The target is an Sm domain-containing protein from Triparma laevis.

Target sequence: MSELTEKKPESTEEPMKEDDTSLTPSKFLHTILGRPVSVSLSTSTEYKGILSCLDGYMNIAMEQCEEYEGGQLKSKFGDVFIRGNNVMYIATEKKMK

Starting nanobody, numbered sequentially along the chain: QVQLVESGGGSVQAGGSLRLSCAASGYTFSTYASGWFRQAPGKEREGVAALNPVFGKTYYADSVKGRFTVSLDNAKNTVYLQMNSLKPEDTALYYCAAEGGGDVVNALRGGYDYWGQGTQVTVSA

Folding the sequences together gives this model.
């Protein structure tokens, strides 16, 4: 089971409706599958694309993948596989910033 | 120390079938991506098929969809490419490629760390 970063919670004790849904690891994975995501690797490279598969070891398959370095597009890859041991975090593109 | 050895190439008439094999030593396919690439004389190498066993996903170039099937036999540690309805345009040197310690594998474009020597497939009209 993988868990995205928890940088957000330190600021609040909000009564949010998002807690109305059961937030199990498998439900969280369903929440982000098929969505635009950014995957950051330990090498400071970001990969942006549509998340098609994710497992508990953070192994990732993505579609329409683009490679970014320093915020600049470096390559367009298409369908990619990323091994989980190099993944630092996964974020949706609609998250803060 | 990783070796990939392709076999099963040969000559066949159009409409025929061949099955290519890629046997590995010093490497285990079971949780890593692998793929098949081909290069015809005077042309750039192109991805043909890829398999990611972690998710059970397979990918095919448009030119081979419905005719080629990639598969993995874990017990034999061997990846196969079943090629049916072969056309003269399929004539090429076919390579097996496998994921290593790299960060990202592009299923049909590359990023694989290990490559075989290739096996020739020749399809006559």

Every structure and binding effect described here is a computational prediction, not a measurement.

The first mutant combines p.Val54Ser in CDR2 with p.Gly100His and p.Gly101Arg in CDR3. Due to these mutations, the predicted interaction is undermined. Originally, Val54 grazes target Asp55 and Asn59, Gly101 grazes target Asn86, and Gly100 has no steady partner. The mutant cannot be placed reliably, so contacts do not explain the loss.

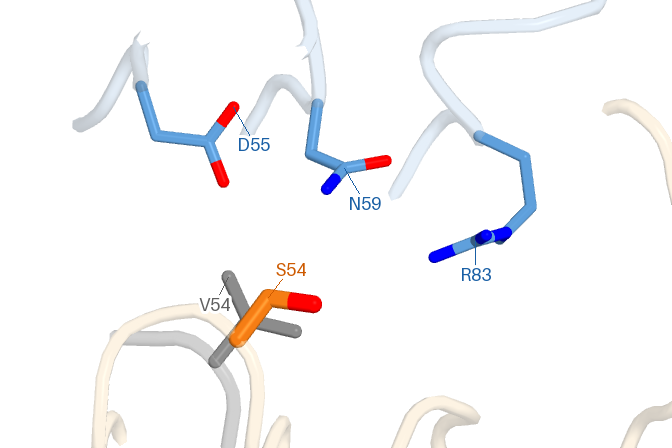
Binder p.Val54Ser near target Asp55, Asn59 and Arg83, with the old side chain gray, the new one orange and target residues blue. The close-ups each come from a single predicted structure, whose polar contacts are dashed; some don't hold up in repeat predictions, and the text doesn't count them.

Predicted binding, given p.Gly102Tyr and p.Asn106Ile in CDR3, rises. Asn106 lies against target Phe77 and hydrogen-bonds to its backbone; isoleucine gives up the bond but keeps the packing, and may suit the aromatic ring better. Tyr102, like the glycine, only brushes target Asn86. Neither mutation can be credited alone, and both go forward in the current lead.

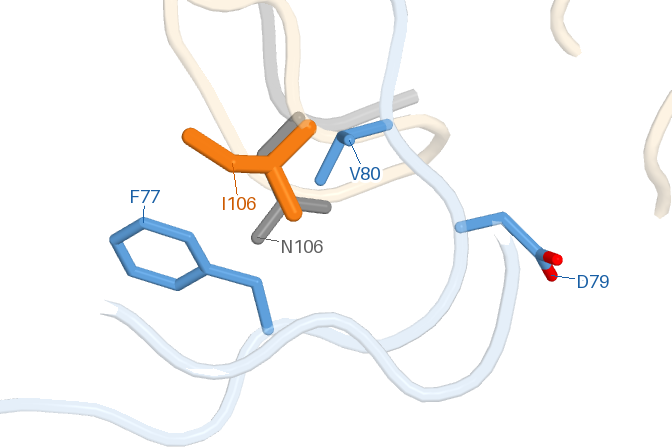
Binder p.Asn106Ile beside target Phe77, Asp79 and Val80, with the old binder laid onto the new pose.

With p.Asn52Leu and p.Phe55Tyr in CDR2, plus the reversion p.Tyr102Gly, the modelled complex seems far more loosely bound. In the current lead, Asn52 rests on target Phe81, while Phe55 covers a patch formed by target Cys53, Leu54, Asp55, Asn59, Ile60, Ala61 and Phe81. An added hydroxyl might fit poorly there, but the mutant has no dependable structure to check.

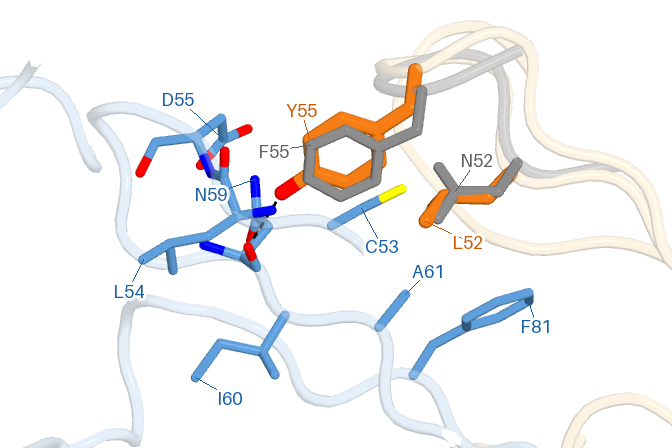
Binder p.Phe55Tyr and p.Asn52Leu at the target patch around Cys53, Asn59 and Phe81.

Due to p.Ala33Gly in CDR1, with p.Arg109Glu and p.Tyr112Asp in CDR3, the computed interaction is severely undermined. No convincing arrangement emerges. Ala33 and Tyr112 make little or no contact beforehand, but Arg109 hydrogen-bonds to the backbone of target Lys76. Glutamate cannot donate that bond, which may be part of the cost.

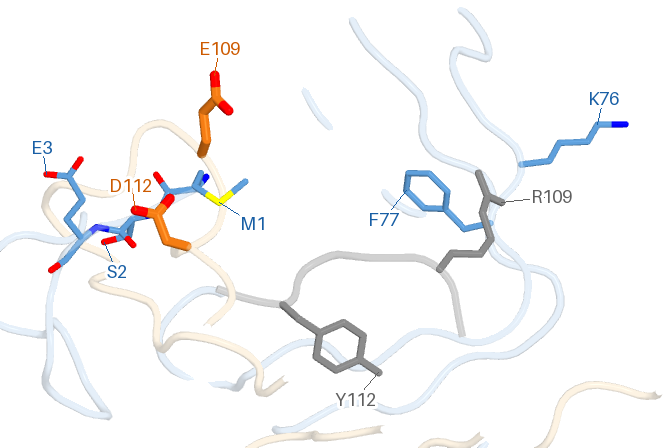
Binder p.Arg109Glu and p.Tyr112Asp, laid onto the earlier pose, near target Lys76, Phe77 and the target's N-terminus.

Expected binding, given p.Phe55Leu and p.Tyr102Phe, stays about level, and the current lead stands. Leu55 covers the same patch except for target Phe81, and Phe102 skims target Arg83. The binder shifts, with Lys57 gaining a hydrogen bond to target Ser52 and Val54 losing its packing. An aromatic ring at binder position 55 appears dispensable.

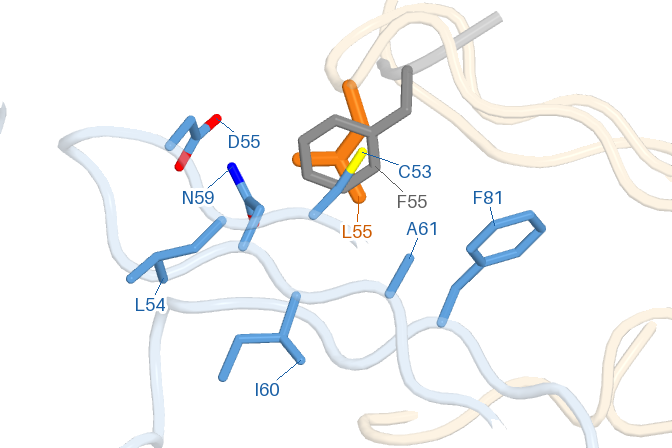
Binder p.Phe55Leu among target Cys53, Asp55, Asn59, Ala61 and Phe81.

With p.Asp103Val alone in CDR3, the predicted complex seems more loosely bound. The aspartate only grazes target Phe81 and the valine only target Asn86, while the Tyr102 backbone actually gains a hydrogen bond to that asparagine. These contacts do not account for the loss; perhaps the loop prefers a small polar residue here.

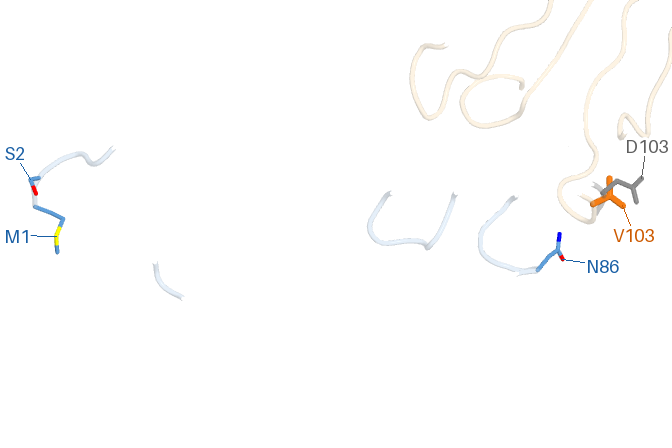
Binder p.Asp103Val near target Met1, Ser2 and Asn86.

Due to p.Phe55Leu, p.Asp103Met and p.Arg109Trp, the modelled interaction is greatly weakened. The binder's placement becomes uncertain. Since Leu55 has already been tolerated, suspicion falls on CDR3, which loses Asp103 and swaps the arginine that reaches the backbone of target Lys76 for a bulky ring.

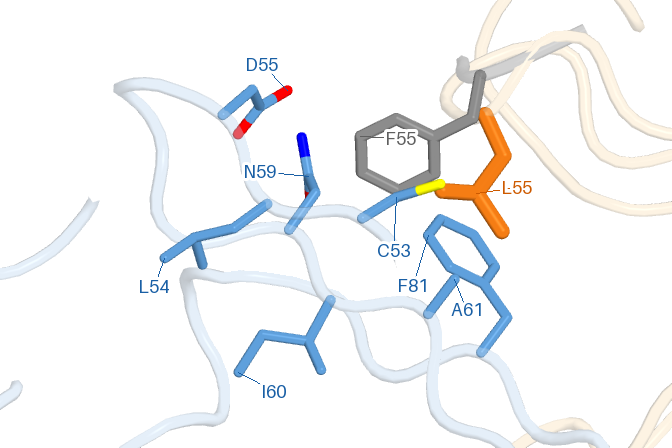
Binder p.Phe55Leu, laid onto the earlier pose, against target Cys53, Asn59, Ala61 and Phe81.

Computed binding, given p.Ala33Val in CDR1, rises. Alanine scarcely reaches target Phe81, whereas valine packs against it, and binder Glu99 no longer does. The extra methyl groups plausibly give the ring a better hydrophobic neighbour. This gain belongs to a single mutation, and Val33 joins the current lead.

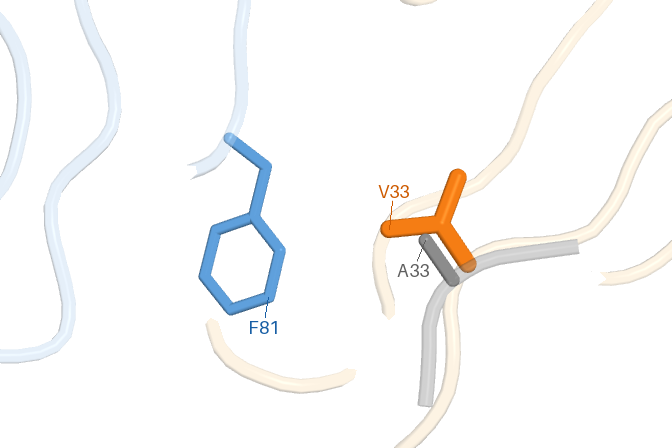
Binder p.Ala33Val beside target Phe81.

With p.Val54Ser in CDR2 and p.Val105Thr and p.Ala107Val in CDR3, the complex is predicted to be far more loosely bound. Val54 sits against target Asn59 and Phe81, and serine loses both contacts. Binder positions 105 and 107 keep their backbone hydrogen bonds to target Phe81 and Asp79, respectively, and Val107 adds packing with target Val80, but Arg109 loses a bond to target Phe77. Less hydrophobic surface around target Phe81 is a plausible cause, though no mutation is isolated.

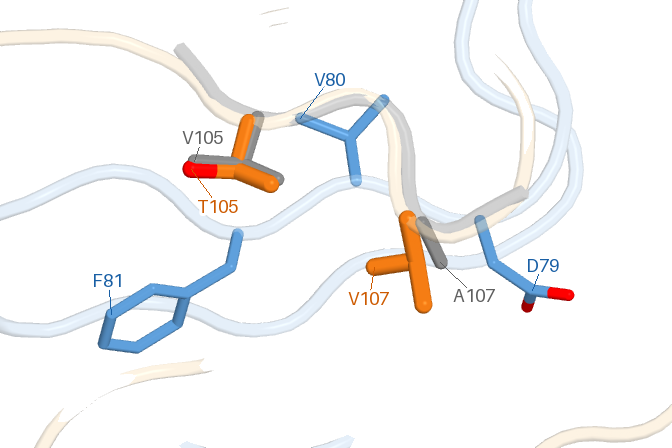
Binder p.Ala107Val and p.Val105Thr along target Asp79, Val80 and Phe81.

Due to p.Tyr32Asn and p.Val33Tyr in CDR1, together with p.Tyr102His, the predicted interaction is undermined. Asn32 trades packing against target Arg83 for a hydrogen bond, and Tyr33 still meets target Phe81. His102 loses the backbone bond Tyr102 makes to target Asn86, while Asp103 gains bonds to target Arg83 and Asn86. This mixed exchange leaves the decline unexplained.

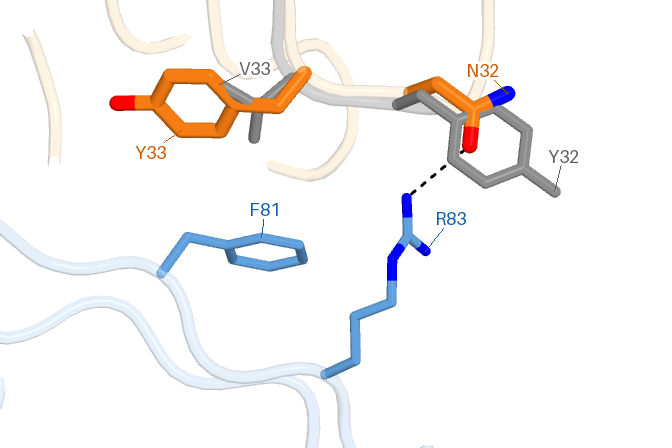
Binder p.Val33Tyr and p.Tyr32Asn beside target Phe81 and Arg83.

Modelled binding, given p.Asn52Asp and p.Phe55Tyr in CDR2, drops sharply. There is no trustworthy placement for this mutant. Aspartate would put a charge where neutral Asn52 meets target Phe81, and tyrosine would bring a hydroxyl to the patch under Phe55. Either group could be costly to bury.

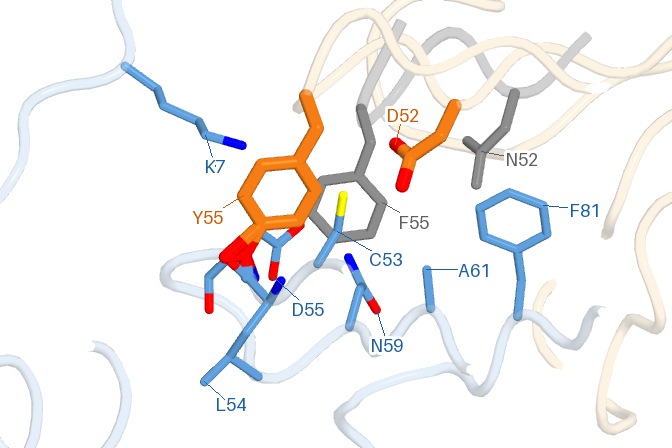
Binder p.Phe55Tyr and p.Asn52Asp with target Lys7, Cys53, Asp55, Asn59 and Phe81.

With p.Phe55Ile and p.Tyr59Ile in CDR2, the computed complex seems about as tightly bound, so neither is kept. Ile55 holds most of the patch but lets go of target Leu54 and Ile60. Ile59 retains the tyrosine's contact with target Asp79 and adds target Phe81, while Val54 loses its packing. Again, an aliphatic side chain seems adequate at binder position 55.

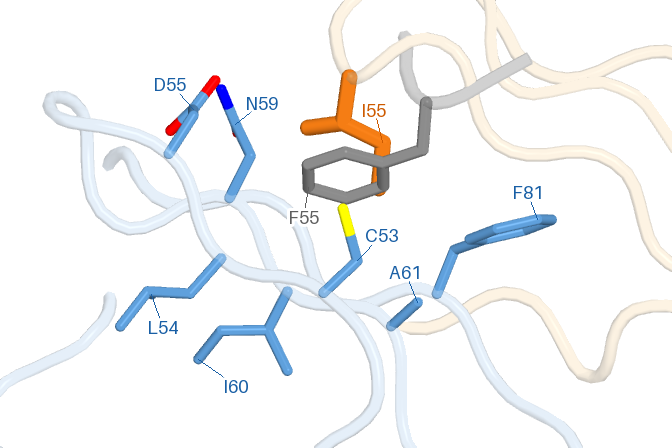
Binder p.Phe55Ile among target Cys53, Leu54, Asn59, Ile60 and Phe81.

Due to p.Asn52Gly, p.Gly101Thr and p.Arg109Ile, the interaction is predicted to be much weaker. Arg109 lies against target Phe77 and bonds to the backbone of target Lys76 and Phe77; isoleucine finds no steady partner, nor does Thr101. Gly52 hardly reaches target Phe81, and the binder shifts, taking Phe55 off target Asn59, Ile60 and Ala61. Both CDR2 and CDR3 seem to lose an anchor.

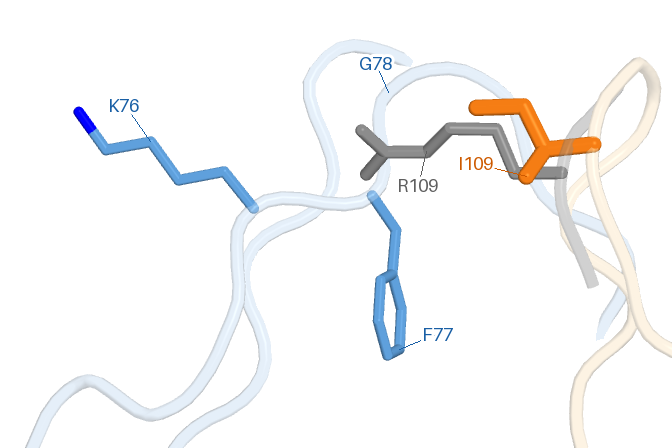
Binder p.Arg109Ile near target Lys76, Phe77 and Gly78.

Expected binding, given p.Val54Ile and p.Phe55Leu in CDR2 and p.Ala107Ile in CDR3, rises, and all three enter the current lead. Ile54 keeps hold of target Asn59 and Phe81, and Leu55 covers the patch apart from target Leu54. Ile107 preserves the backbone bond to target Asp79 and extends to target Val80. The backbones of Tyr102 and Asp103 now bond to target Arg83, which binder Thr31 and Tyr32 release. Fuller hydrophobic packing may help, though the contributions cannot be separated.

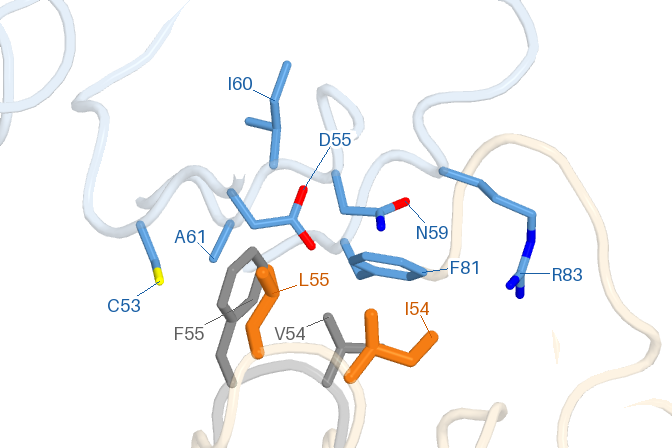
Binder p.Phe55Leu and p.Val54Ile with target Cys53, Asn59, Phe81 and Arg83.

With p.Ile54Leu and p.Tyr59Met in CDR2, the modelled complex seems far more loosely bound. Met59 keeps the contact with target Asp79, but Leu54 leaves target Phe81 and merely skims target Asp55, Asn59 and Arg83. Leucine and isoleucine are isomers, so shape, specifically branching at the beta carbon, may be what matters. The methionine could also contribute.

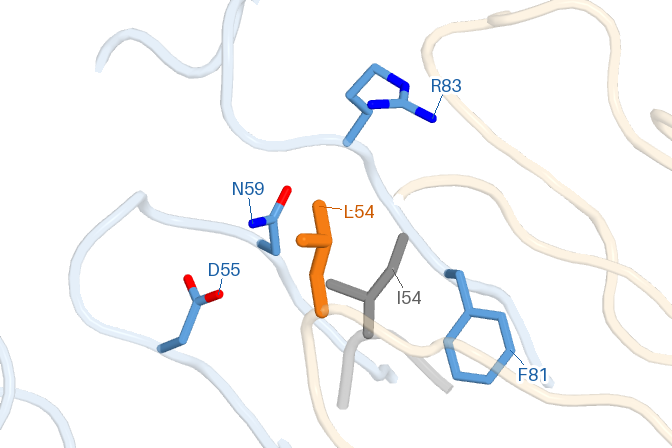
Binder p.Ile54Leu near target Asp55, Asn59, Phe81 and Arg83.

Due to p.Gly101Glu and p.Asp103Arg in CDR3, the computed interaction is undermined. Asp103 pairs its backbone with that of target Arg83 and hydrogen-bonds to target Asn86; arginine exchanges these bonds for packing against target Leu41. Glu101 finds no steady partner, and Tyr102 loses its bond to target Arg83. The disrupted polar network is a likely cause.

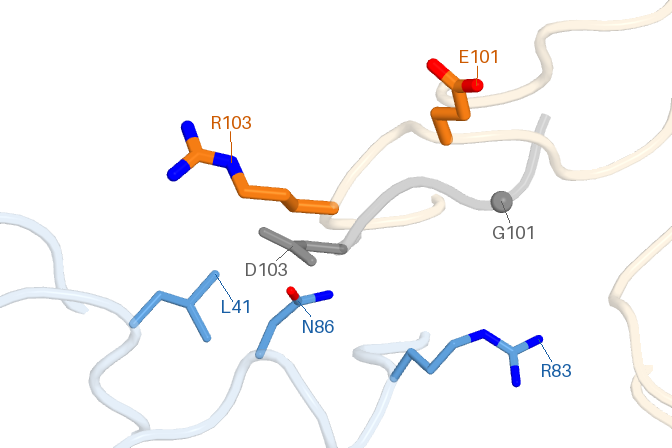
Binder p.Asp103Arg and p.Gly101Glu near target Leu41, Arg83 and Asn86.

The best design overall carries p.Ala33Val, p.Val54Ile, p.Phe55Leu, p.Gly102Tyr, p.Asn106Ile and p.Ala107Ile. It is predicted to bind far better than the starting nanobody, and its interface is modelled with confidence.

Final sequence: QVQLVESGGGSVQAGGSLRLSCAASGYTFSTYVSGWFRQAPGKEREGVAALNPILGKTYYADSVKGRFTVSLDNAKNTVYLQMNSLKPEDTALYYCAAEGGYDVVIILRGGYDYWGQGTQVTVSA

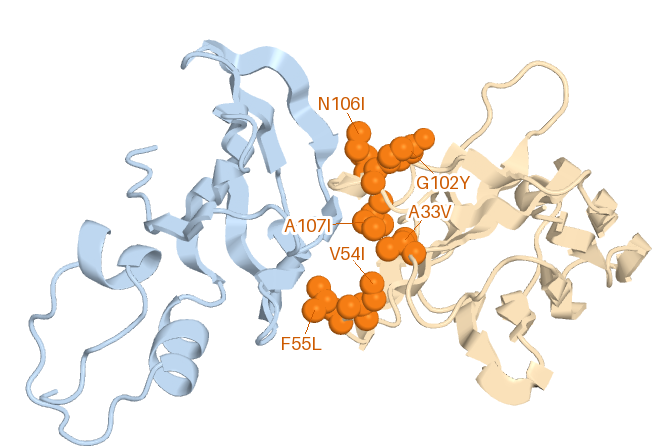
The whole final complex, with the target pale blue, the binder pale orange and side chains that differ from the start as orange spheres.

The predictions favor a binder that surrounds target Phe81 with compact, mostly hydrophobic side chains. On the binder, that means valine at 33, a beta-branched valine or isoleucine at 54, and neutral Asn52 left in place. Binder position 55 covers the patch around target Cys53 and Ala61 and accepts phenylalanine, leucine or isoleucine.

In CDR3, they favor backbone pairing of Val105 and Ile107 with target Phe81 and Asp79, supported by aliphatic packing: Val104 against target Tyr47 and Val80, Ile106 against target Phe77, and Ile107 against target Val80. Polar residues secure both ends of this stretch. Glu99 forms a salt bridge with target Arg83, Asp103 bonds to target Arg83 and Asn86, and Arg109 holds the backbone of target Lys76 and Phe77.

The predictions disfavor replacing binder Asn52, Asp103 or Arg109, and placing serine or leucine at binder position 54 or tyrosine at 55. Among these, only p.Asp103Val is tested alone, so the other cautions are inferred from combined mutations.